# Design review: a minibinder for a Myceligenerans HIT protein

The target is a histidine triad (HIT) family protein from Myceligenerans.

Target sequence: MVRTTETSTANSGEMSADCLFCKIVAGEVPVEMVAESGSAVAFKDIDPKAPVHVLVVPREHHADVSALAGTSPETLADVIALADQVASDLADGQYRLICNVGPKAGQTIFHAHAHVLAGTQLTGF

Starting binder sequence: QKEAKEFEEEPSKDSGRYEIRLENEDGLYVEVKYYSDGSLQAAVYVSRKHLKLVVEFFLEFLKALKQ

Predicted structure:
Amino acid sequence: MVRTTETSTANSGEMSADCLFCKIVAGEVPVEMVAESGSAVAFKDIDPKAPVHVLVVPREHHADVSALAGTSPETLADVIALADQVASDLADGQYRLICNVGPKAGQTIFHAHAHVLAGTQLTGF
Amino acid sequence: QKEAKEFEEEPSKDSGRYEIRLENEDGLYVEVKYYSDGSLQAAVYVSRKHLKLVVEFFLEFLKALKQ
Repeated sequence: MVRTTETSTANSGEMSADCLFCKIVAGEVPVEMVAESGSAVAFKDIDPKAPVHVLVVPREHHADVSALAGTSPETLADVIALADQVASDLADGQYRLICNVGPKAGQTIFHAHAHVLAGTQLTGF
Repeated sequence: QKEAKEFEEEPSKDSGRYEIRLENEDGLYVEVKYYSDGSLQAAVYVSRKHLKLVVEFFLEFLKALKQ
């Protein structure tokens, strides 16, 4: 019954304390917030690769979107819905949604997140 | 295509890397790249279309990988 073992989550709970995205969700690290939902927040990437480059992250800490999908598929759906909303609000609703799982795929912050990339070029006119 | 390549971390050197591409009439494109360490990148290109389809692809795909 008592499972909130701080010891068991010591690495996760302490990773949560060391996790940049957890700090952002908690309001401890300032970012340019774009939108939020019941279980997710969206903020601009500090090193944008496109005119719209927003990170959408669940409020709860999960190592990656694969873990998130297995644990709380409803939260993953919320992350994706918020990403879709961001693309509609900041661009024209056309976007690339990219999830990196693992270091070789480019994941450097091990808190599940999705990249929303939009507004990449005018050549499409 | 070209935009997707900008977000691959040193990916082309991974001998285990391969891609799966899926496309449907709603303008939804899915690319998945796998790496030798079990890492993966899932990219969905959405042309202002059904959120439900995007969610279904991610949930079904990621759940299937764990099986």

All structures and effects described here come from a structural model, so they are plausible predictions that no experiment has checked.

## Trial 1: Asp37→Asn, Leu62→Ala

Combining Asp37→Asn and Leu62→Ala in the binder is predicted to be very harmful, leaving no reliable bound arrangement. In the baseline, here the starting design, loop residue Asp37 lies against target Lys104, and helix residue Leu62 covers target Val65, Ser66 and Ala69. Asparagine removes a negative charge beside the lysine, and alanine removes most of a hydrophobic side chain. Either loss could explain the result.

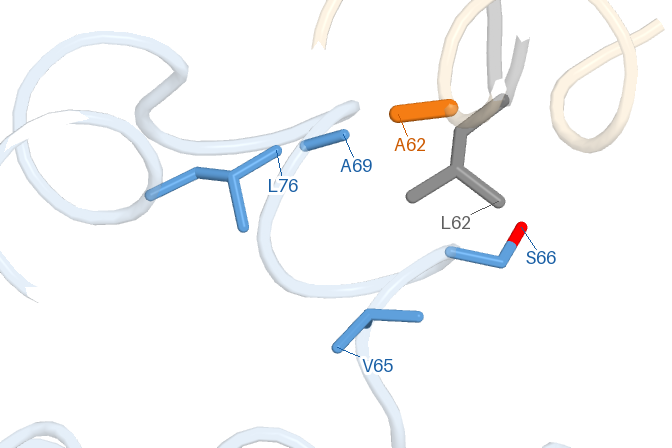
Leu62→Ala near target Val65, Ser66, Ala69 and Leu76, with the old side chain in gray, the new one in orange and target residues in blue. Each close-up shows one of several predicted models, with close polar atoms joined by dashes; the description keeps to bonds found in a majority of the models.

## Trial 2: Leu40→Met, Gln41→Thr, Val46→His

Leu40→Met, Gln41→Thr and Val46→His are together predicted to be harmful. All lie on the binder's third strand, which pairs with a target strand. Met40 preserves the contacts with target Val101. Thr41 still hydrogen-bonds to target Asn100 but no longer reaches Ile98. Val46 has backbone bonding and side-chain contact with target Tyr95, whereas His46 only grazes it. Loosening this end of the pairing is a plausible cause.

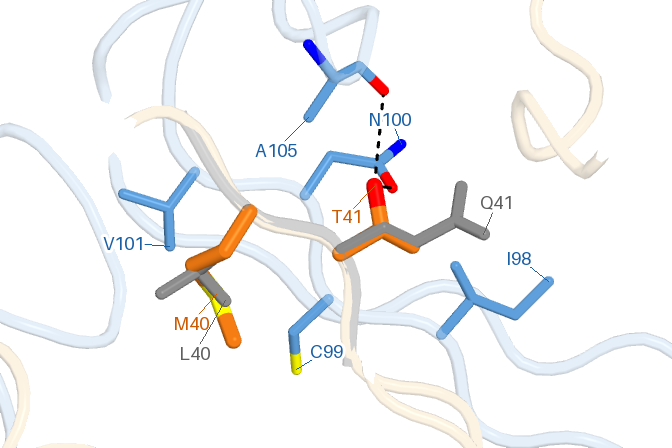
Gln41→Thr and Leu40→Met beside target Ile98, Cys99, Asn100 and Val101.

## Trial 3: Glu9→Thr, Tyr35→Phe, Val46→Phe

The set Glu9→Thr, Tyr35→Phe and Val46→Phe is predicted to be severely harmful, and the model cannot place the binder with confidence. Glu9 is a loop residue with no lasting target contact. Tyr35, on the second strand, rests against target Lys104 and Ala105 and loses only its hydroxyl. The larger change is at position 46, where a ring may not fit the space valine occupies beside target Tyr95.

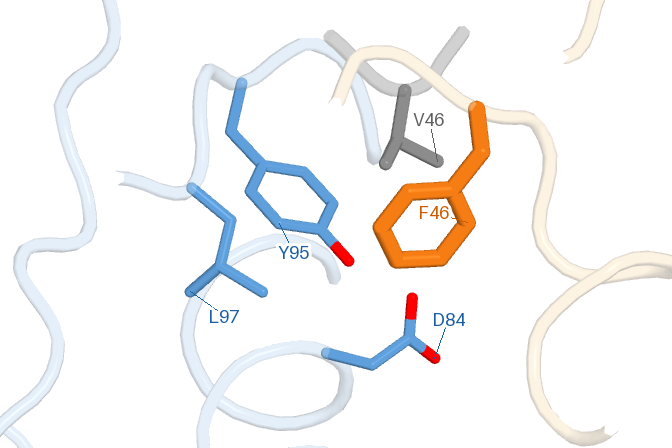
Val46→Phe near target Asp84, Tyr95 and Leu97.

## Trial 4: Val44→Ala, Lys66→Arg

Val44→Ala with Lys66→Arg is predicted to be helpful, and the pair becomes part of the baseline. Ala44 keeps the backbone hydrogen bonding to target Leu97, which needs no large side chain. At the end of the binder's helix, Lys66 hardly meets target Ser66, while Arg66 bonds to its backbone and lies against both Ser66 and Gly70. Arginine's broad, hydrogen-donating tip suits such a shallow surface.

Binder Lys49 also gains a salt bridge to target Asp84, while binder Leu62 loses contact with Ala69. The new polar contacts may explain the gain, but neither substitution is tested alone.

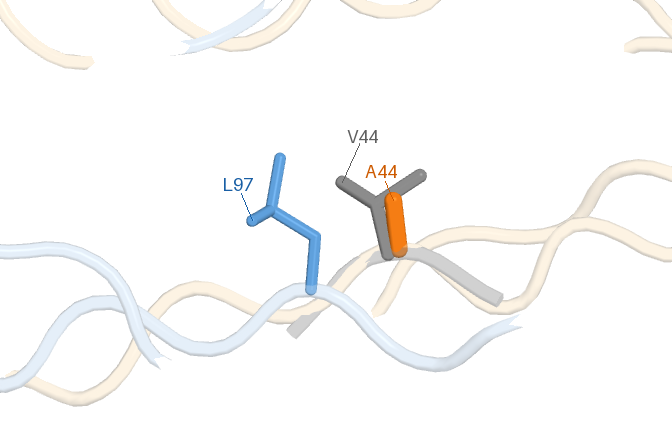
Val44→Ala opposite target Leu97.

## Trial 5: Val46→Ala, Lys49→Ala, Phe58→Lys

Applying Val46→Ala, Lys49→Ala and Phe58→Lys is predicted to be very harmful, with no dependable complex. Alanine offers target Tyr95 less surface than valine and cannot replace the bonds from Lys49 to target Asp84 and Ser88. Phe58, in the binder's helix, sits against target Ile80, Leu97 and Cys99. Putting a charged lysine into that hydrophobic patch is probably costly.

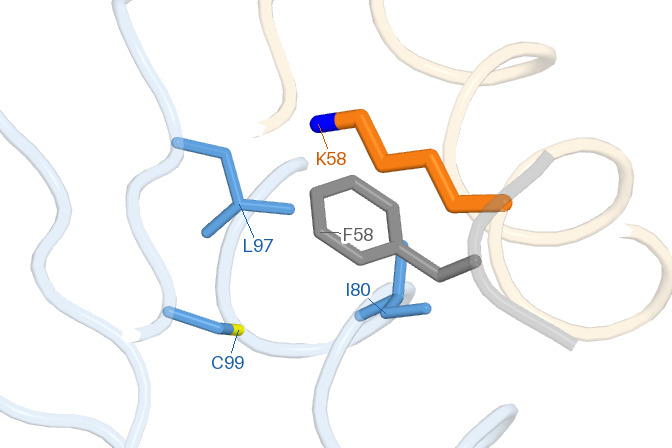
Phe58→Lys near target Ile80, Leu97 and Cys99, with the variant laid onto the earlier design's pose.

## Trial 6: Ser39→Gln, Gln41→Leu

For Ser39→Gln and Gln41→Leu, the combined effect is predicted to be strongly harmful, and the binder's position becomes uncertain. Ser39 begins the pairing strand, touching target Gly102, Lys104 and Ala105 and bonding to the Lys104 backbone. Glutamine is longer there but can still donate a hydrogen bond. Leucine at 41 cannot reproduce glutamine's side-chain bond to target Asn100, which may be the more important change.

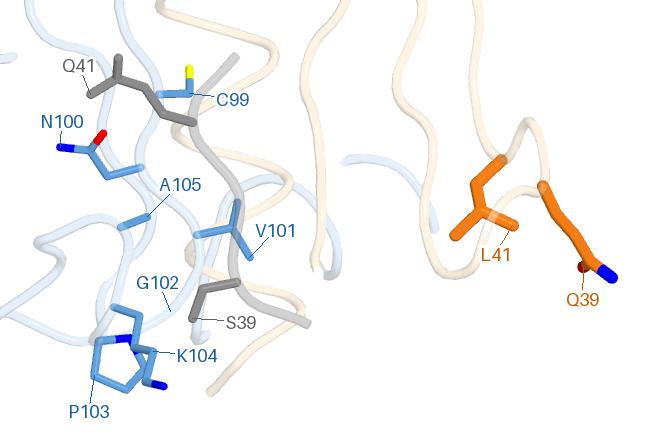
Ser39→Gln and Gln41→Leu along target Cys99 to Ala105, with the variant laid onto the earlier design's pose.

## Trial 7: Ser39→His, Lys49→Arg, Arg66→Leu

Ser39→His, Lys49→Arg and Arg66→Leu are jointly predicted to be very harmful, giving no trustworthy placement. Histidine brings a rigid ring to the target loop around Lys104. Arg49 retains the charge that pairs with target Asp84, but Leu66 has no polar group to offer the target Ser66 backbone. With changes at separate parts of the interface, the cause is unresolved.

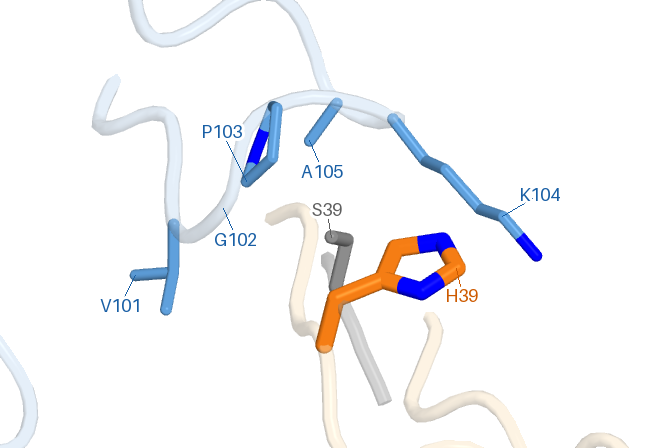
Ser39→His beside target Gly102, Lys104 and Ala105.

## Trial 8: Tyr35→Leu, Ala43→Ile, Ser47→Tyr

Introducing Tyr35→Leu, Ala43→Ile and Ser47→Tyr is predicted to be highly harmful. Leu35 still meets target Lys104 and Ala105. On the pairing strand, Ile43 makes firmer contact than alanine, resting on target Arg96 and Ile98. In the following loop, however, Tyr47 largely gives up serine's contact with target Gln94, and binder Ser39 loses its bond to the Lys104 backbone. The added bulk may unsettle both ends of the strand, though these contacts hardly explain so large a decline.

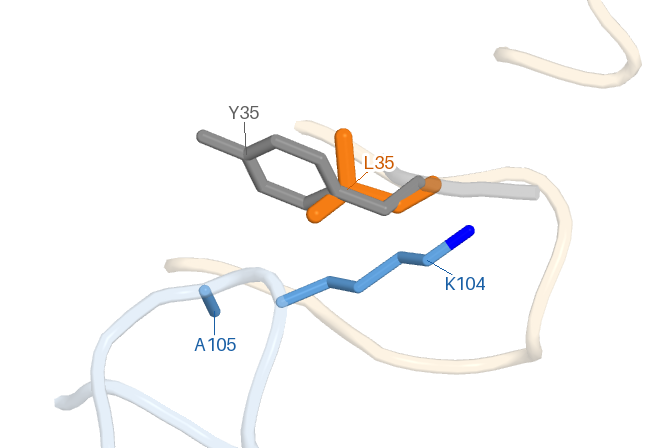
Tyr35→Leu next to target Lys104 and Ala105.

## Trial 9: Leu40→Ile, Leu51→Phe, Arg66→Glu

Together, Leu40→Ile, Leu51→Phe and Arg66→Glu are predicted to be harmful. Ile40 keeps its backbone pairing with target Val101 but loses the side-chain contact, perhaps because it branches closer to the backbone. In the helix, Phe51 retains target Ala81 and Asp84 but loses Ile80. Glu66 only brushes target Ser66 and Ala67, and its carboxylate cannot donate a hydrogen bond as arginine does. A new backbone bond from binder Leu62 to target Ser66 apparently fails to compensate.

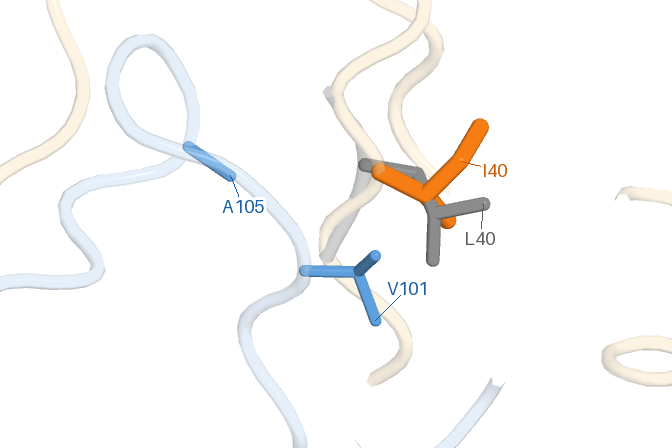
Leu40→Ile near target Val101 and Ala105.

## Trial 10: Gln41→Ile, Val54→Trp, Val55→Phe

The combination of Gln41→Ile, Val54→Trp and Val55→Phe is predicted to be severely harmful, and no credible binding arrangement emerges. Like leucine, isoleucine at 41 has no side-chain group to bond with target Asn100. In the starting complex, both helix valines touch target Ile80, and Val55 also meets Ala77. Large aromatic rings could force these helices apart.

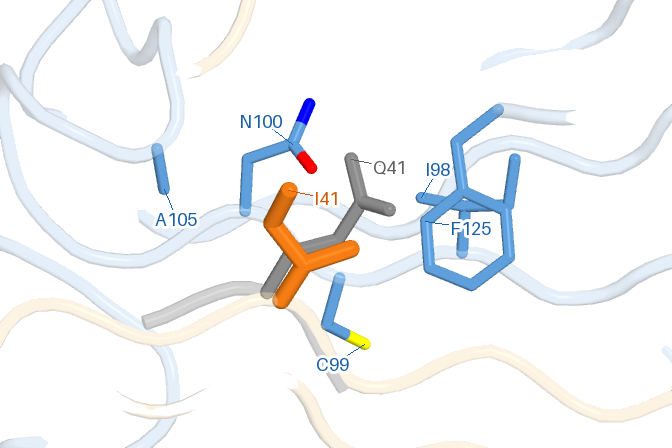
Gln41→Ile near target Ile98, Asn100 and Phe125.

## Trial 11: Ala44→Ile, Val55→Ile, Arg66→Asn

Ala44→Ile, Val55→Ile and Arg66→Asn make a set that is predicted to be harmful. Ile44 keeps the backbone pairing with target Leu97, and Ile55 keeps target Ala77 and Ile80. Asn66 hydrogen-bonds to target Ser66 but lacks arginine's contact with Gly70, while binder Leu62 gains contact with Ser66. The contacts change too little to give a clear explanation, though renewed bulk at 44 or shorter reach at 66 may matter.

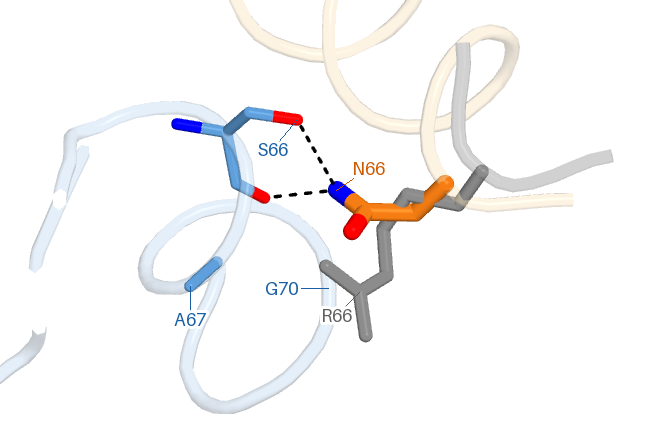
Arg66→Asn beside target Ser66, Ala67 and Gly70.

## Trial 12: Tyr35→Trp, Ser36→Trp, Val46→Tyr

Making Tyr35→Trp, Ser36→Trp and Val46→Tyr at once is predicted to be very harmful, with the binding mode left undefined. Adjacent tryptophans may crowd target Lys104, to which binder Ser36 hydrogen-bonds in the starting complex. Tyr46 again puts a ring beside target Tyr95. Histidine, phenylalanine, alanine and tyrosine at 46 all accompany declines, suggesting that valine's size and strand-favoring shape suit the site.

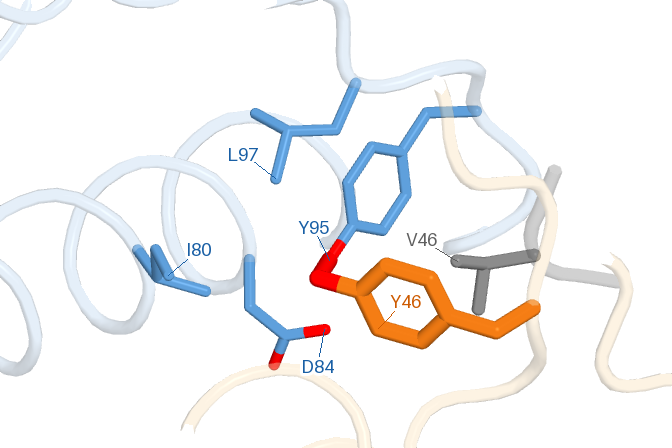
Val46→Tyr among target Ile80, Asp84, Tyr95 and Leu97.

## Trial 13: Glu31→Asp, Ser39→Gln

Pairing Glu31→Asp with Ser39→Gln is predicted to be strongly harmful, and the model finds no convincing complex. Glu31, on the second strand, has no stable target contact, but aspartate is a poorer strand former and could disturb the binder's own sheet. Gln39 lengthens the side chain facing target Gly102, Lys104 and Ala105. The contacts do not show which substitution is responsible.

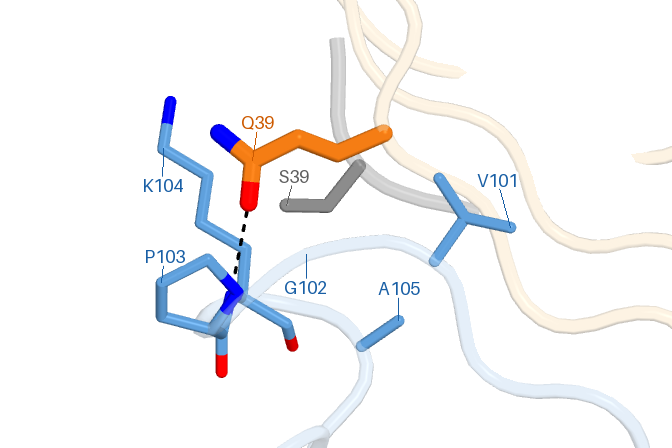
Ser39→Gln beside target Val101 to Ala105.

## Trial 14: Ser39→Gln, Ala42→Phe, Tyr45→Asp

Ser39→Gln, Ala42→Phe and Tyr45→Asp are together predicted to be very helpful, and all three enter the baseline. Where Tyr45 simply rests on target Arg96, Asp45 forms a salt bridge with it and also touches target Phe125. Phe42 preserves the backbone pairing with target Cys99. Gln39 keeps Gly102 and the contacts with Lys104, including the backbone bond, but loses Ala105.

The binder also shifts on the target. Its Tyr29 and Glu31 now reach Phe125, and its Asp37 trades simple contact with Lys104 for a salt bridge. Binder Tyr35 leaves Ala105, and binder Lys49 loses its bridge to Asp84.

Matching the charge of Arg96 is an attractive explanation, but no substitution is isolated. Gln39 also appears in two strongly disfavored variants, so its value seems to depend on the accompanying changes.

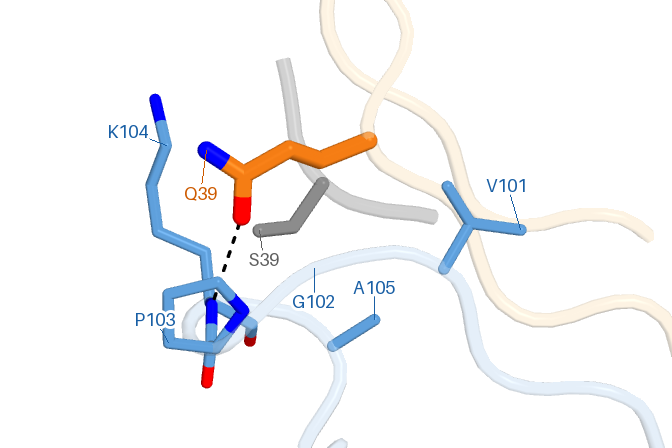
Ser39→Gln near target Gly102, Pro103, Lys104 and Ala105.

## Trial 15: Phe42→Leu, Phe58→Leu

The substitutions Phe42→Leu and Phe58→Leu are predicted to be harmful. Leu42 maintains the backbone pairing with target Cys99. In the shifted baseline, Phe58 spans target Val65, Leu76 and Cys99, whereas Leu58 meets Leu76 and Ile80. Binder Leu62 picks up Val65, but binder Tyr29 and Glu31 both lose target Phe125. The rings may fill space that holds the binder in its new orientation, which hydrophobicity alone does not achieve.

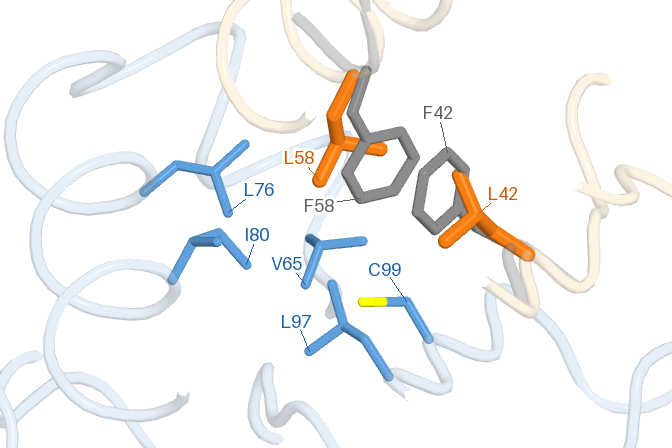
Phe58→Leu and Phe42→Leu near target Val65, Leu76, Ile80, Leu97 and Cys99.

## Trial 16: Phe42→Trp, Leu51→Phe

Phe42→Trp plus Leu51→Phe is predicted to be very harmful. Trp42 adds side-chain contact with target Cys99, and binder Tyr29, Phe58 and Leu62 gain contacts with target Arg96, Ile80 and Val65, respectively. However, Phe51 loses target Ala81, binder Val55 loses Ala77, and binder Arg48 loses its backbone bond and close packing with Asp84. The larger rings may lever the start of the binder's helix out of place, outweighing the gains.

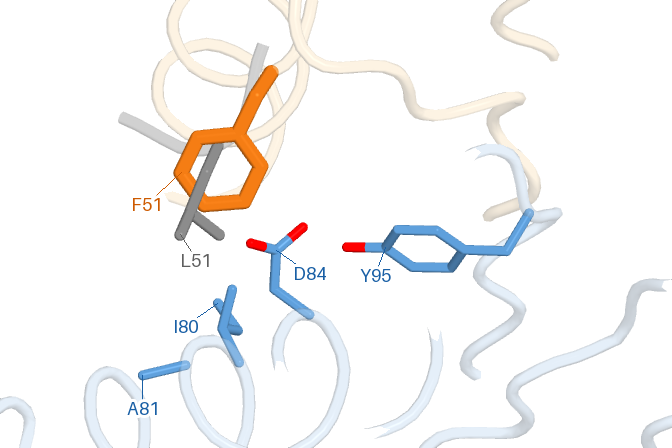
Leu51→Phe beside target Ile80, Ala81, Asp84 and Tyr95.

## Trial 17: Gln39→Glu, Gln41→Gly, Phe58→Ile

Taken together, Gln39→Glu, Gln41→Gly and Phe58→Ile are predicted to be severely harmful, leaving no reliable docked structure. Glu39 lacks the amide that can donate a hydrogen bond to the target Lys104 backbone. Gly41 removes the side chain that engages target Ile98 and Asn100, and it makes the strand more flexible. Ile58 puts a smaller, branched group against target Val65, Leu76 and Cys99. Any of these could contribute.

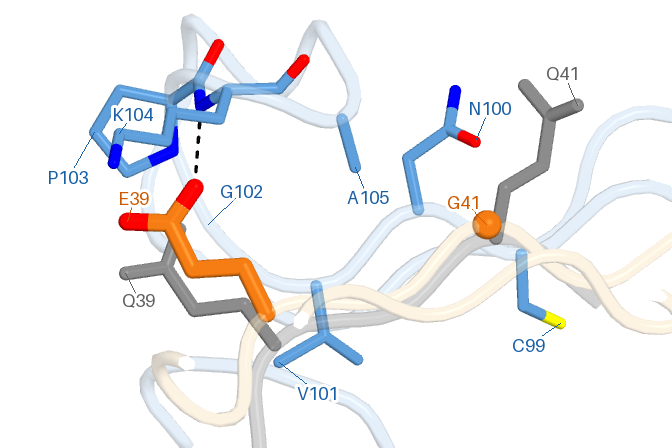
Gln39→Glu and Gln41→Gly along target Cys99 to Ala105.

## What the target wants from a binder

The best design is the baseline from trial 14, carrying Ser39→Gln, Ala42→Phe, Val44→Ala, Tyr45→Asp and Lys66→Arg. It is predicted to be much better than the starting design, and its interface is modelled with confidence.

Final binder sequence: QKEAKEFEEEPSKDSGRYEIRLENEDGLYVEVKYYSDGQLQFAADVSRKHLKLVVEFFLEFLKALRQ

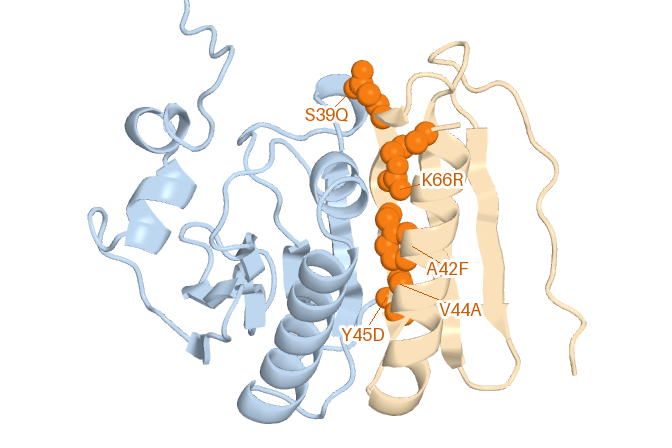
The whole final complex, with the target in pale blue, the binder in pale orange and side chains that differ from the start as orange spheres.

The predictions favor strand pairing, with binder Leu40, Phe42, Ala44 and Val46 making backbone bonds to target Val101, Cys99, Leu97 and Tyr95. The preferred side chains are leucine at 40, a ring no larger than phenylalanine at 42, a small group at 44 and compact valine at 46.

Polar partners are favored along and around this strand. Binder Gln41 bonds to target Asn100, Asp45 pairs with Arg96, Asp37 pairs with Lys104, and Gln39 bonds to the Lys104 backbone. Binder Tyr29, Glu31, Ala43 and Asp45 gather around target Phe125.

On the binder's helix, the predictions favor closely fitted hydrophobic side chains. Leu51 and Val55 cover target Ala77, Ile80 and Ala81, while Phe58, Leu59 and Leu62 cover the surface around Val65, Ala69, Pro73 and Leu76. Binder Arg48 secures the start of the helix through target Asp84 and Ser88. Arg66 is retained but makes no steady target contact in the final model, so its role is less certain.

The predictions disfavor rings at binder positions 46 and 51, large aromatics at 54 and 55, loss of the polar side chain at 41, and a smaller or charged residue at 58. Because every trial combines substitutions, these preferences are inferences, and position 39 shows how much they can depend on context.